Researcher: Let me start with the chemical problem. The target is a plasmid replication, integration and excision activator from Actinomycetes, possibly one domain of it. The site is a broad, mostly greasy face: strand residues L108, P110, V112, I121, F123 and I125, bordered by a loop with L3, M6, I8 and P9, and by helix residues A14, V15, A66 and G67. Charge sits at its edges, in D64 and K119. A binder must cover the grease without wasting the polar rim.

Target sequence: MALKDMWIPTDFAAVFPQGLMLVGNIEPDEEFSSDRNAPKRQKIDMDRDGNGSRKRMWKATVMDPAGAGKGAKNTGLDITFVSDVVPVPSADEVMPGFRPIQLEGLMLKPRVVGNGEFKSIGFYIRATGIVGDNSGAKVNEPAARKAA

The starting binder is a 67-residue minibinder whose second and third helices do most of the touching.

Starting binder sequence: MDEIEKLVEKIEKYLEKISSGSGNPREIRLKIVFLRQAVEYVLKQNNKEIRKKYKKFLKEILKILKK

Predicted structure:
């Protein structure tokens, strides 16, 4: 299909006006291997033709508060982060395993979902980071100076 | 009006019809917002190859939704 490379920059607030809740942790998005003894390898954003950012991929589950209480079957949305460093949310958990986040570099790719006469439009969701991410911040401000 | 914009308007009407019927209104709203973001991006790029790919996808989606 001609849509493989149609990642579309998208305004986060327009799509998720109530933000998102991160469910659990952000983890490496690992390649599947049928050999249980093979080392686990994190996916890299690059296809066989060398196209892609070459950055590491991370997986996360999020919940859209606007959809809360709708249909018990929708437990969350899958997000892929494309970043060399795992995103680190800065907000505190509002309850165990749930913390509010906002995505940076949100991109959506449309796809056909479903089978047969139940086909419809769906989306892949990617981001490059989290707003207010502390992964690059100098959280250790040592008393490199003492005026003792 | 651009043909891509016309295709998106038709798709939105079908999605709204599903939303008022038996569809999940919040999921449908998300799809509509995404389609609008994509149209804005594609038109801004002013690139014939991107427009052609997106138009082909929209025609496929419209065909699917009409069923």
């Amino acid at each position: 299909m001609a849509l493989k490379d149609m990642w579309i920059p998208t305004d986060f607030a327009a799509v998720f006006p109530q933000g998102l809740m991160l469910v659990g942790n952000i983890e490496p998005d690992e390649e599947f291997s049928s050999d249980r003894n093979a080392p686990k390898r994190q996916k890299i954003d690059m296809d066989r033709d060398g196209n892609g950012s070459r950055k590491r991929m991370w997986k996360a589950t999020v919940m859209d508060p606007a959809g809360a209480g709708k249909g018990a079957k929708n437990t969350g949305l899958d997000i892929t982060f494309v970043s060399d460093v795992v995103p680190v949310p800065s907000a505190d958990e509002v309850m165990p395993g749930f913390r509010p986040i906002q995505l940076e570099g949100l991109m959506l790719k449309p796809r056909v979902v479903g089978n047969g006469e139940f086909k419809s439009i769906g989306f892949y969701i990617r981001a490059t980071g989290i707003v207010g991410d502390n992964s690059g911040a100098k959280v250790n401000e040592p008393a490199a100076r003492k005026a003792a | 009006m651009d043909e891509i914009e016309k295709l998106v308007e038709k798709i939105e009407k079908y999605l709204e019809k599903i939303s008022s019927g038996s569809g999940n209104p919040r999921e449908i709203r998300l799809k509509i917002v995404f389609l609008r973001q994509a149209v804005e991006y594609v038109l801004k790029q002013n690139n014939k190859e991107i427009r052609k790919k997106y138009k082909k996808f929209l025609k496929e989606i419209l065909k699917i939704l009409k069923k």

Modeller: One caution: everything said here about structure or binding is inferred by computation, and none of it has been observed in an experiment. In the starting model, binder L30, F34 and F57 cover grease, R26 pairs with target D64, and K31 bonds to target S120 and the backbone of I121.

Researcher: The first step is I61→L on helix 3, where I61 rests against target I121. True or false: compared with the best design so far, this changes binding to the target very little?

Modeller: False; binding is predicted to deteriorate, so the starting design stays. The model gives no trustworthy pose for L61, so contacts can't say why. Perhaps the two side chains, equal in size but different in shape, don't fill this spot equally well.

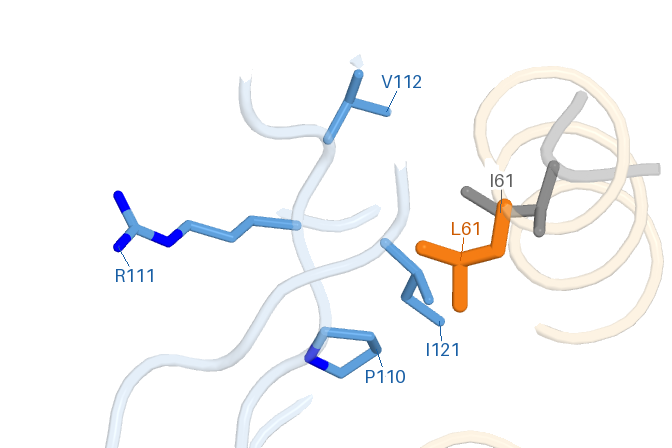
I61→L laid onto the earlier design's pose, with the old side chain gray, the new one orange and target residues P110, R111, V112 and I121 blue. Each close-up shows one of several predicted models, with close polar atoms joined by dashes; the discussion ignores those that don't recur across predictions.

Researcher: Next, four substitutions together: N24→E, L30→I, F34→L and I61→V. N24 is in a loop loosely near target K70, L30 lies on target V15, F34 covers target L108, P110 and F123, and I61 meets target I121. Is this variant predicted to be an improvement on the best design so far?

Modeller: No, a step backward, and the starting design is kept. Again no reliable pose emerges. Three of the changes trim or reshape greasy side chains, which may cost buried surface, but the blame can't be divided among the four.

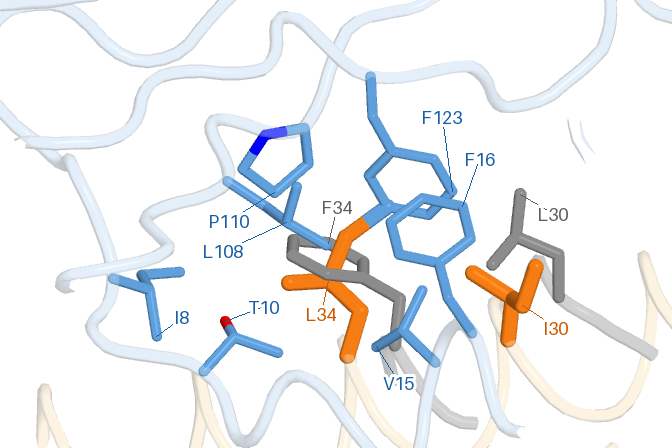
F34→L and L30→I near target residues I8, T10, V15, F16, L108, P110 and F123.

Researcher: Now Y54→A on helix 3. The tyrosine ring lies against target M6. After this substitution, does the binder hold the target more or less avidly?

Modeller: Less avidly, by prediction, so Y54 stays. The modelled complex is too uncertain to show what A54 does. The likely reason is simple: alanine is far too small to replace the ring's contact with M6.

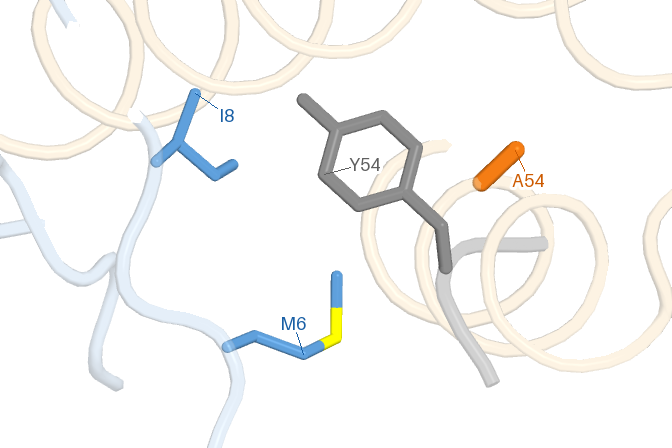
Y54→A laid onto the earlier design's pose, beside target residues M6 and I8.

Researcher: Then F34→M in the middle of helix 2, where the phenylalanine covers target L108, P110 and F123. Would that disrupt binding?

Modeller: No, it is predicted to enhance binding, and by a large margin. M34 is carried forward. It keeps L108 and F123, gives up P110, and reaches target V15, F16 and I125. Binder L30 also gains target L77, while Q37 loses its H-bond to the backbone of target D11. A long, flexible, nonpolar chain probably suits this greasy pocket better than a rigid ring.

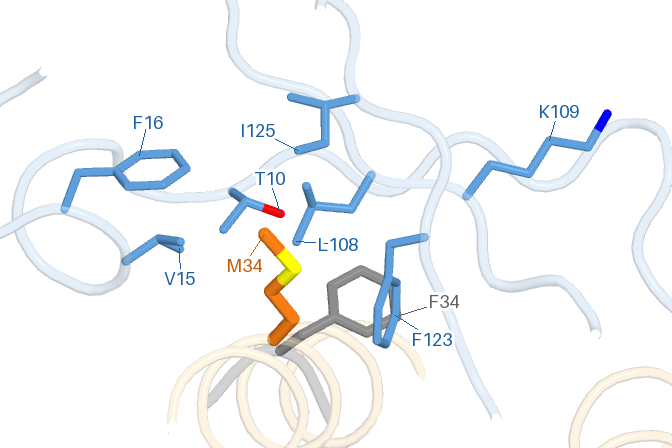
F34→M among target residues T10, V15, F16, L108, K109, F123 and I125.

Researcher: With M34 in place, the next step is V39→S, also on helix 2. V39 has no steady contact with the target. True or false: binding changes very little?

Modeller: False; binding is predicted to improve, again by a large margin, and S39 joins the best design so far. S39 doesn't touch the target steadily either. Elsewhere, binder V33 now meets target V15 and Y54 reaches target I8. Those small gains don't really explain so large an effect, and the cause remains open.

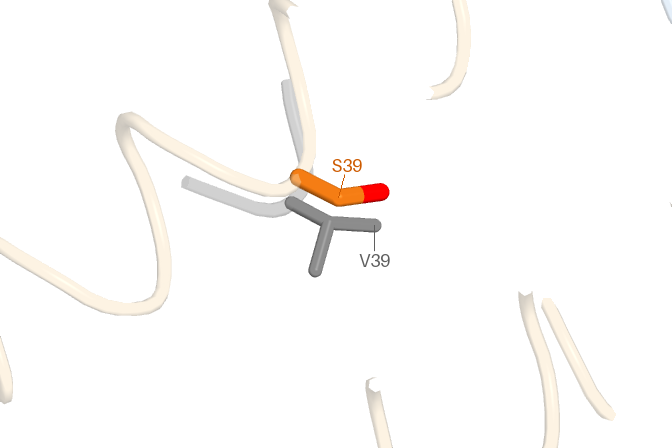
V39→S on helix 2, with no target residue close enough to be drawn.

Researcher: Now F57→M on helix 3. F57 is a broad contact, touching target L3, P110, R111 and I121. Would you let me know whether this variant is predicted to be an improvement?

Modeller: No, a step backward; F57 stays. M57 keeps L3 and P110 and adds M6, but loses R111 and I121. There are gains nearby: binder Y14 H-bonds to the backbone of target K119, I61 reaches V112, and L65 reaches K119. They evidently don't compensate in the prediction, perhaps because the flat aromatic ring is missed.

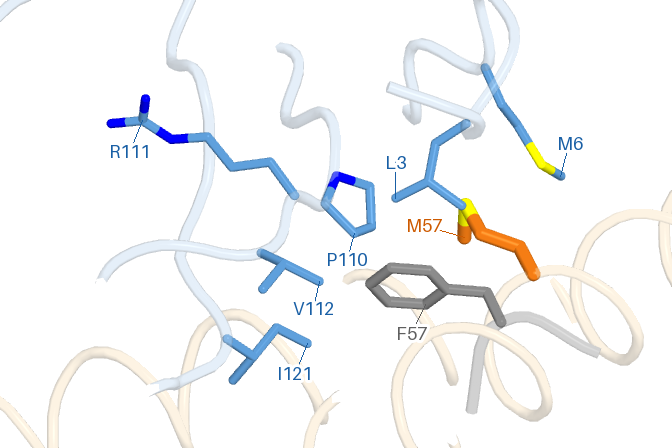
F57→M near target residues L3, M6, P110, R111, V112 and I121.

Researcher: Another set of four: L30→F, K53→W, I61→W and L65→H. L30 touches target F16 and L77, K53 touches M6, I61 touches I121, and L65 touches S120. Does the binder now bind more or less avidly?

Modeller: Much less avidly, it is predicted, and all four are dropped. F30 keeps both of its contacts, W53 adds L3, and W61 adds S120, but H65 only grazes K119 and S120. Meanwhile binder R26 loses G67, M34 loses F16 and Y54 loses M6. The added bulk may push neighbours out of place, though no single substitution can be blamed.

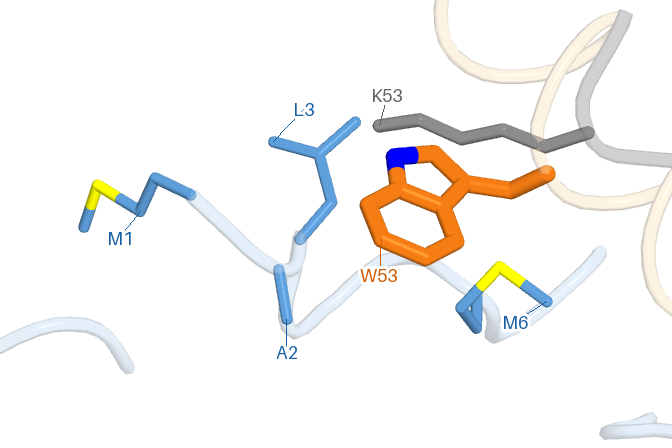
K53→W near target residues M1, A2, L3 and M6.

Researcher: Next comes R26→F alone, at the start of helix 2. In the best design so far, R26 H-bonds to the backbone of target A66 and lies against G67 and A72. Would the substitution disrupt binding?

Modeller: No, binding looks undisturbed in the prediction, and R26 is retained for now. F26 touches target D64, A66, G67 and K70. It gives up an H-bond for more nonpolar contact, and the two probably balance.

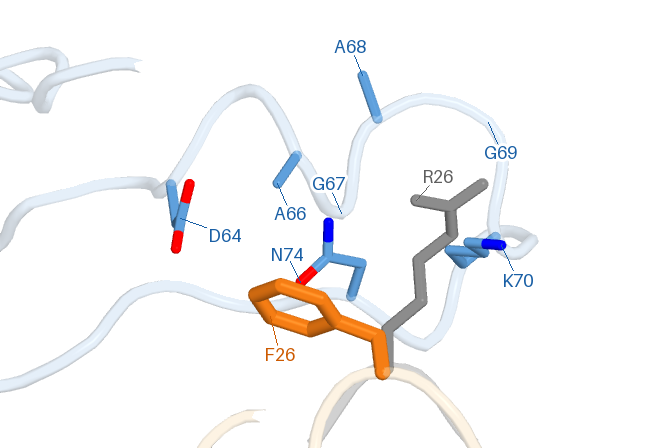
R26→F near target residues D64, A66, G67, A68, G69, K70 and N74.

Researcher: The same R26→F returns with Q37→P, A38→V and K67→Q. Q37 touches target T10, A14 and V15, A38 touches I8, and K67 is loosely near E117. True or false: little changes?

Modeller: False; binding is predicted to deteriorate, and the best design so far stands. F26 covers D64, A66, G67 and T75, and V38 adds L108 and F123 to I8. But P37 keeps only T10, and Q67 has no steady contact. Binder L30 also loses F16, and Y54 loses I8. Proline tends to disturb a helix, so P37 is a suspect, but it was never tested alone.

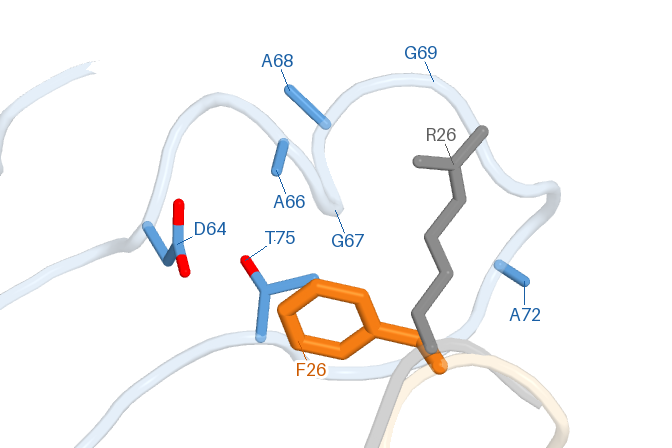
R26→F, from the set of four, near target residues D64, A66, G67, A68, G69, A72 and T75.

Researcher: Now L30→F, M34→E, I61→V and L65→I. L30 touches target F16 and L77; M34 sits among V15, F16, L108, F123 and I125; I61 meets I121 and L65 meets S120. Is an improvement predicted?

Modeller: No, a large step backward, so none is kept. No dependable pose is available. Placing a negative charge from E34 among five nonpolar target residues is the most obvious concern, but the four changes came as a group.

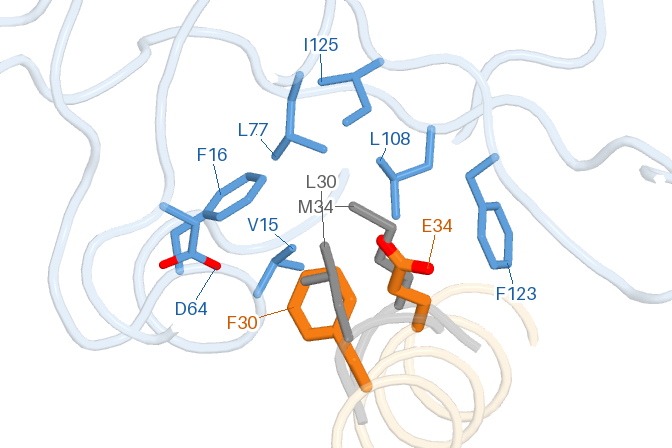
M34→E and L30→F near target residues V15, F16, D64, L77, L108, F123 and I125.

Researcher: Next, L35→A, Q37→M, V42→L and I50→M. Q37 touches target T10, A14 and V15. The others are only loosely near the target: L35 by I121 and F123, V42 by I8, I50 by M6. More avid or less?

Modeller: Far less, by prediction, and the best design so far is unchanged. The pose can't be trusted, so the contacts offer no explanation. Shrinking L35 may leave a gap, but that is only one possibility among four.

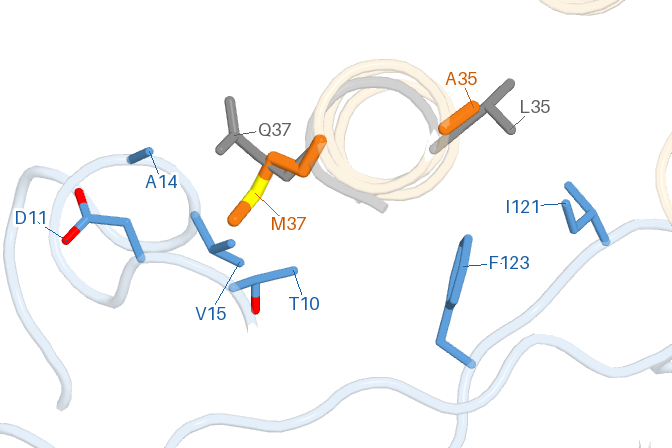
Q37→M and L35→A laid onto the earlier design's pose, near target residues T10, D11, A14, V15, I121 and F123.

Researcher: L30 is now changed by itself, L30→R. It lies on target F16 and L77, with the acid D64 nearby. Would this disrupt binding?

Modeller: No, binding is predicted to be about the same, and L30 stays. R30 holds F16 and L77, adds V15, and forms a salt bridge with D64. Other contacts shift: binder V33 gains A14 and Q37 bonds to the backbone of D11, but R26 loses G67, M34 loses F16 and Q37 loses A14. The new charge pairing is probably offset by those losses.

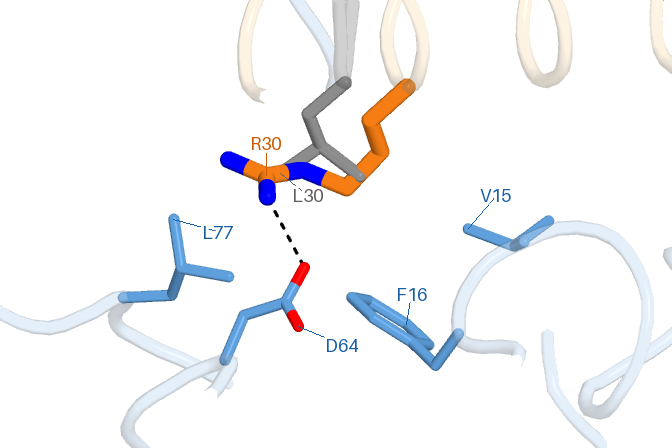
L30→R near target residues V15, F16, D64 and L77.

Researcher: Then R26→F with I50→M, K53→R and K67→Q. R26 bonds to the backbone of target A66 and touches G67 and A72. K53 touches M6, I50 is only near M6, and K67 is loosely by E117. True or false: binding barely changes?

Modeller: False; binding is predicted to improve, and all four are carried forward. F26 covers D64, A66 and G67, M50 now makes firm contact with M6, R53 keeps M6, and Q67 touches nothing steadily. Binder Y54 also gains P110. The longer nonpolar chain at 50 may help around M6, but the credit belongs to the group. R26→F alone was neutral.

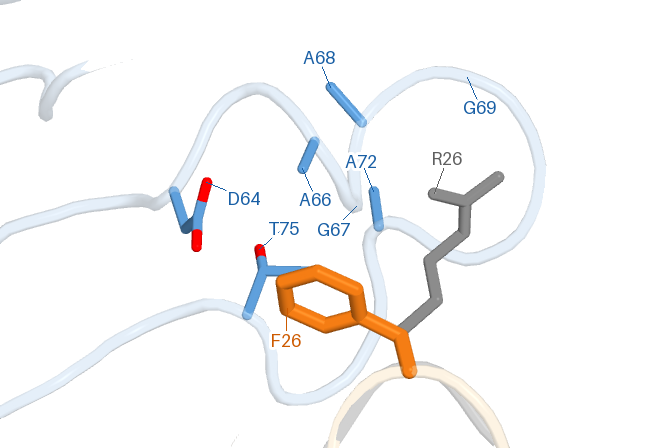
R26→F, from this second set of four, near target residues D64, A66, G67, A68, G69, A72 and T75.

Researcher: On that new background, A38→V is tried alone. A38 touches target I8. Is it predicted to be an improvement?

Modeller: No, roughly equal, so A38 remains. V38 keeps I8 and adds L108 and F123, but binder Y54 loses I8 and P110. The extra bulk seems to gain in one place what it costs in another.

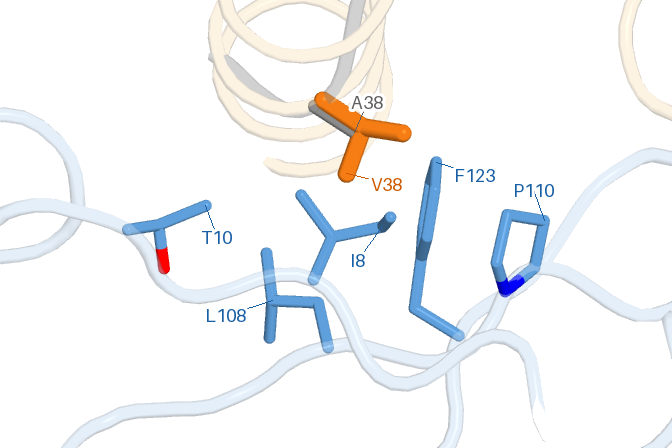
A38→V near target residues I8, T10, L108, P110 and F123.

Researcher: Now F26→V, where F26 covers target D64, A66 and G67. More or less avid?

Modeller: Apparently neither; predicted binding looks unchanged, and F26 stays. V26 touches only G67. Losing that much contact at no visible cost suggests that this edge adds little to binding.

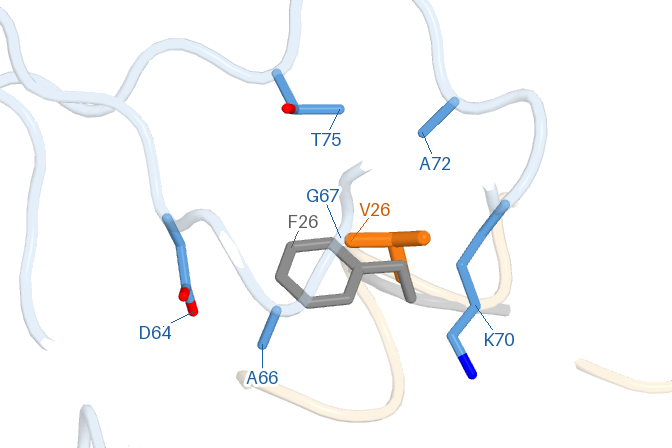
F26→V near target residues D64, A66, G67, K70, A72 and T75.

Researcher: Back to F57, this time F57→H. F57 still touches target L3, P110, R111 and I121. Would histidine disrupt binding?

Modeller: No, the prediction shows binding about the same, and F57 is kept. H57 touches M6 and P110 and H-bonds to the backbone of P110. Elsewhere, binder I11 gains I121, Y14 bonds to the backbone of K119, and L35 gains F123. Histidine is still aromatic, and its polar ring finds an H-bond, which may make up for the lost grease.

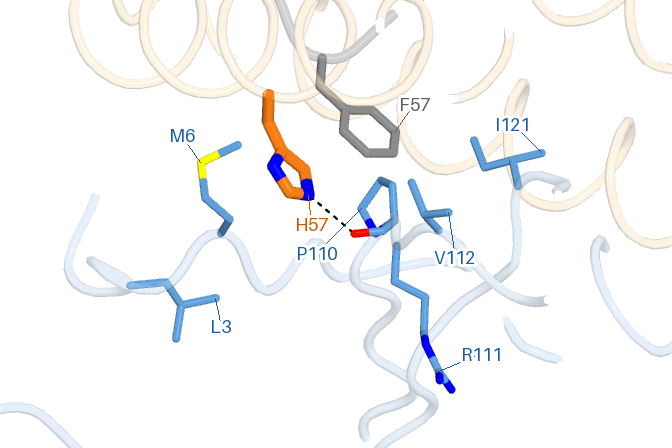
F57→H near target residues L3, M6, P110, R111, V112 and I121.

Researcher: Next is E60→K on helix 3, a reversal of charge. E60 is only loosely near target V112. True or false: little changes?

Modeller: True, by prediction, and E60 stays. K60 is just as loosely placed near V112. With no charged partner in contact, the sign of the charge probably matters little here.

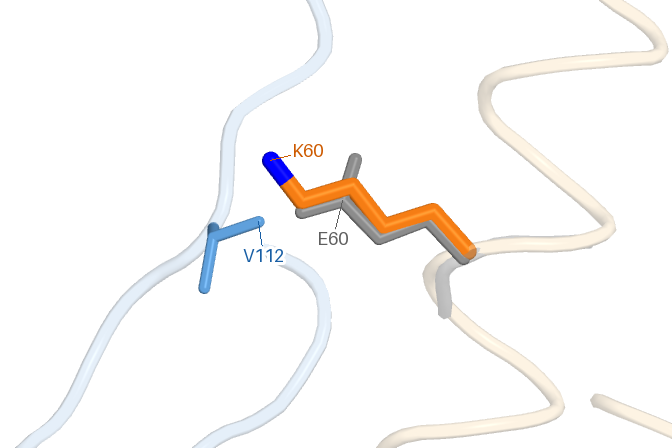
E60→K near target residue V112.

Researcher: And V33→T on helix 2, where V33 lies against target V15. Is this predicted to be better than the best design so far?

Modeller: No, roughly equal; V33 is kept. T33 sits loosely by A14 and V15. The two side chains are similar in size, which may be why the added polarity does no visible harm.

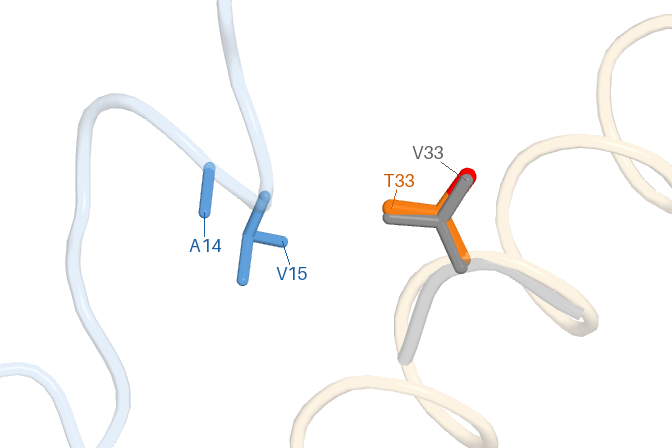
V33→T near target residues A14 and V15.

Researcher: Then M50→N, with M50 touching target M6. Does the binder become more or less avid?

Modeller: Neither, it seems; predicted binding is unchanged, and M50 stays. N50 still touches M6, while binder Y54 gains L3 and loses I8. One contact traded for another fits a neutral result.

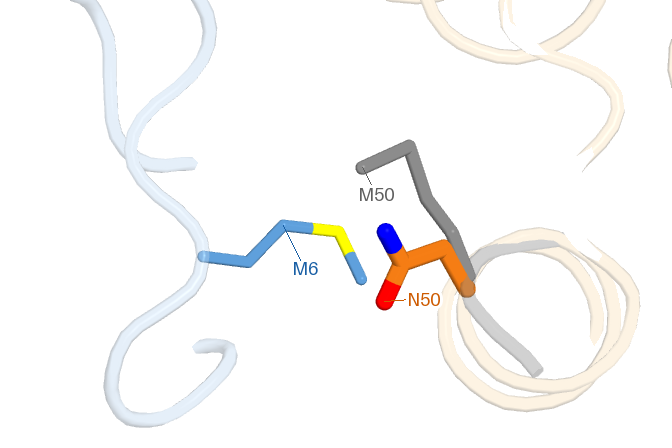
M50→N near target residue M6.

Researcher: So which design comes out best overall?

Modeller: The one carrying R26→F, F34→M, V39→S, I50→M, K53→R and K67→Q. It is predicted to bind far better than the start, and its modelled interface is confident.

Final binder sequence: MDEIEKLVEKIEKYLEKISSGSGNPFEIRLKIVMLRQASEYVLKQNNKEMRKRYKKFLKEILKILKQ

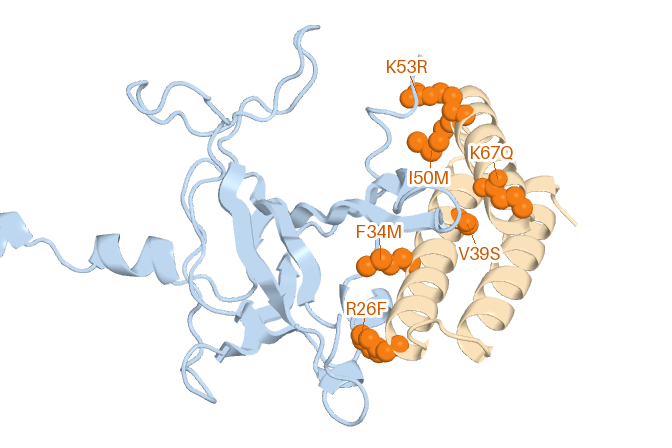
The whole final complex, with the target pale blue, the binder pale orange and the side chains that differ from the start shown as orange spheres.

Researcher: What, then, does this target want from a binder?

Modeller: The predictions favor a greasy centre on helix 2. Position 34 matters most clearly: methionine, long and flexible, is strongly preferred to phenylalanine among target V15, F16, L108, F123 and I125. The sets containing leucine or glutamate there did worse, though other changes came with them.

On helix 3, position 57 favors an aromatic ring over P110: phenylalanine and histidine come out level, methionine worse. Position 54 favors tyrosine over alanine beside M6, and position 61 favors isoleucine over leucine against I121.

Other positions are forgiving. At 30, leucine and arginine are equivalent, the latter using D64. At 26, arginine, phenylalanine and valine score alike when changed singly. Small changes at 33, 38, 50 and 60 are also neutral. Position 39, which doesn't touch the target, strongly favors serine over valine for reasons the contacts don't reveal.

As for what to avoid, the predictions speak against shrinking the ring at 54. They also advise caution about a charge at 34, proline at 37 and several bulky rings added at once, but those warnings come from grouped substitutions and remain suspicions.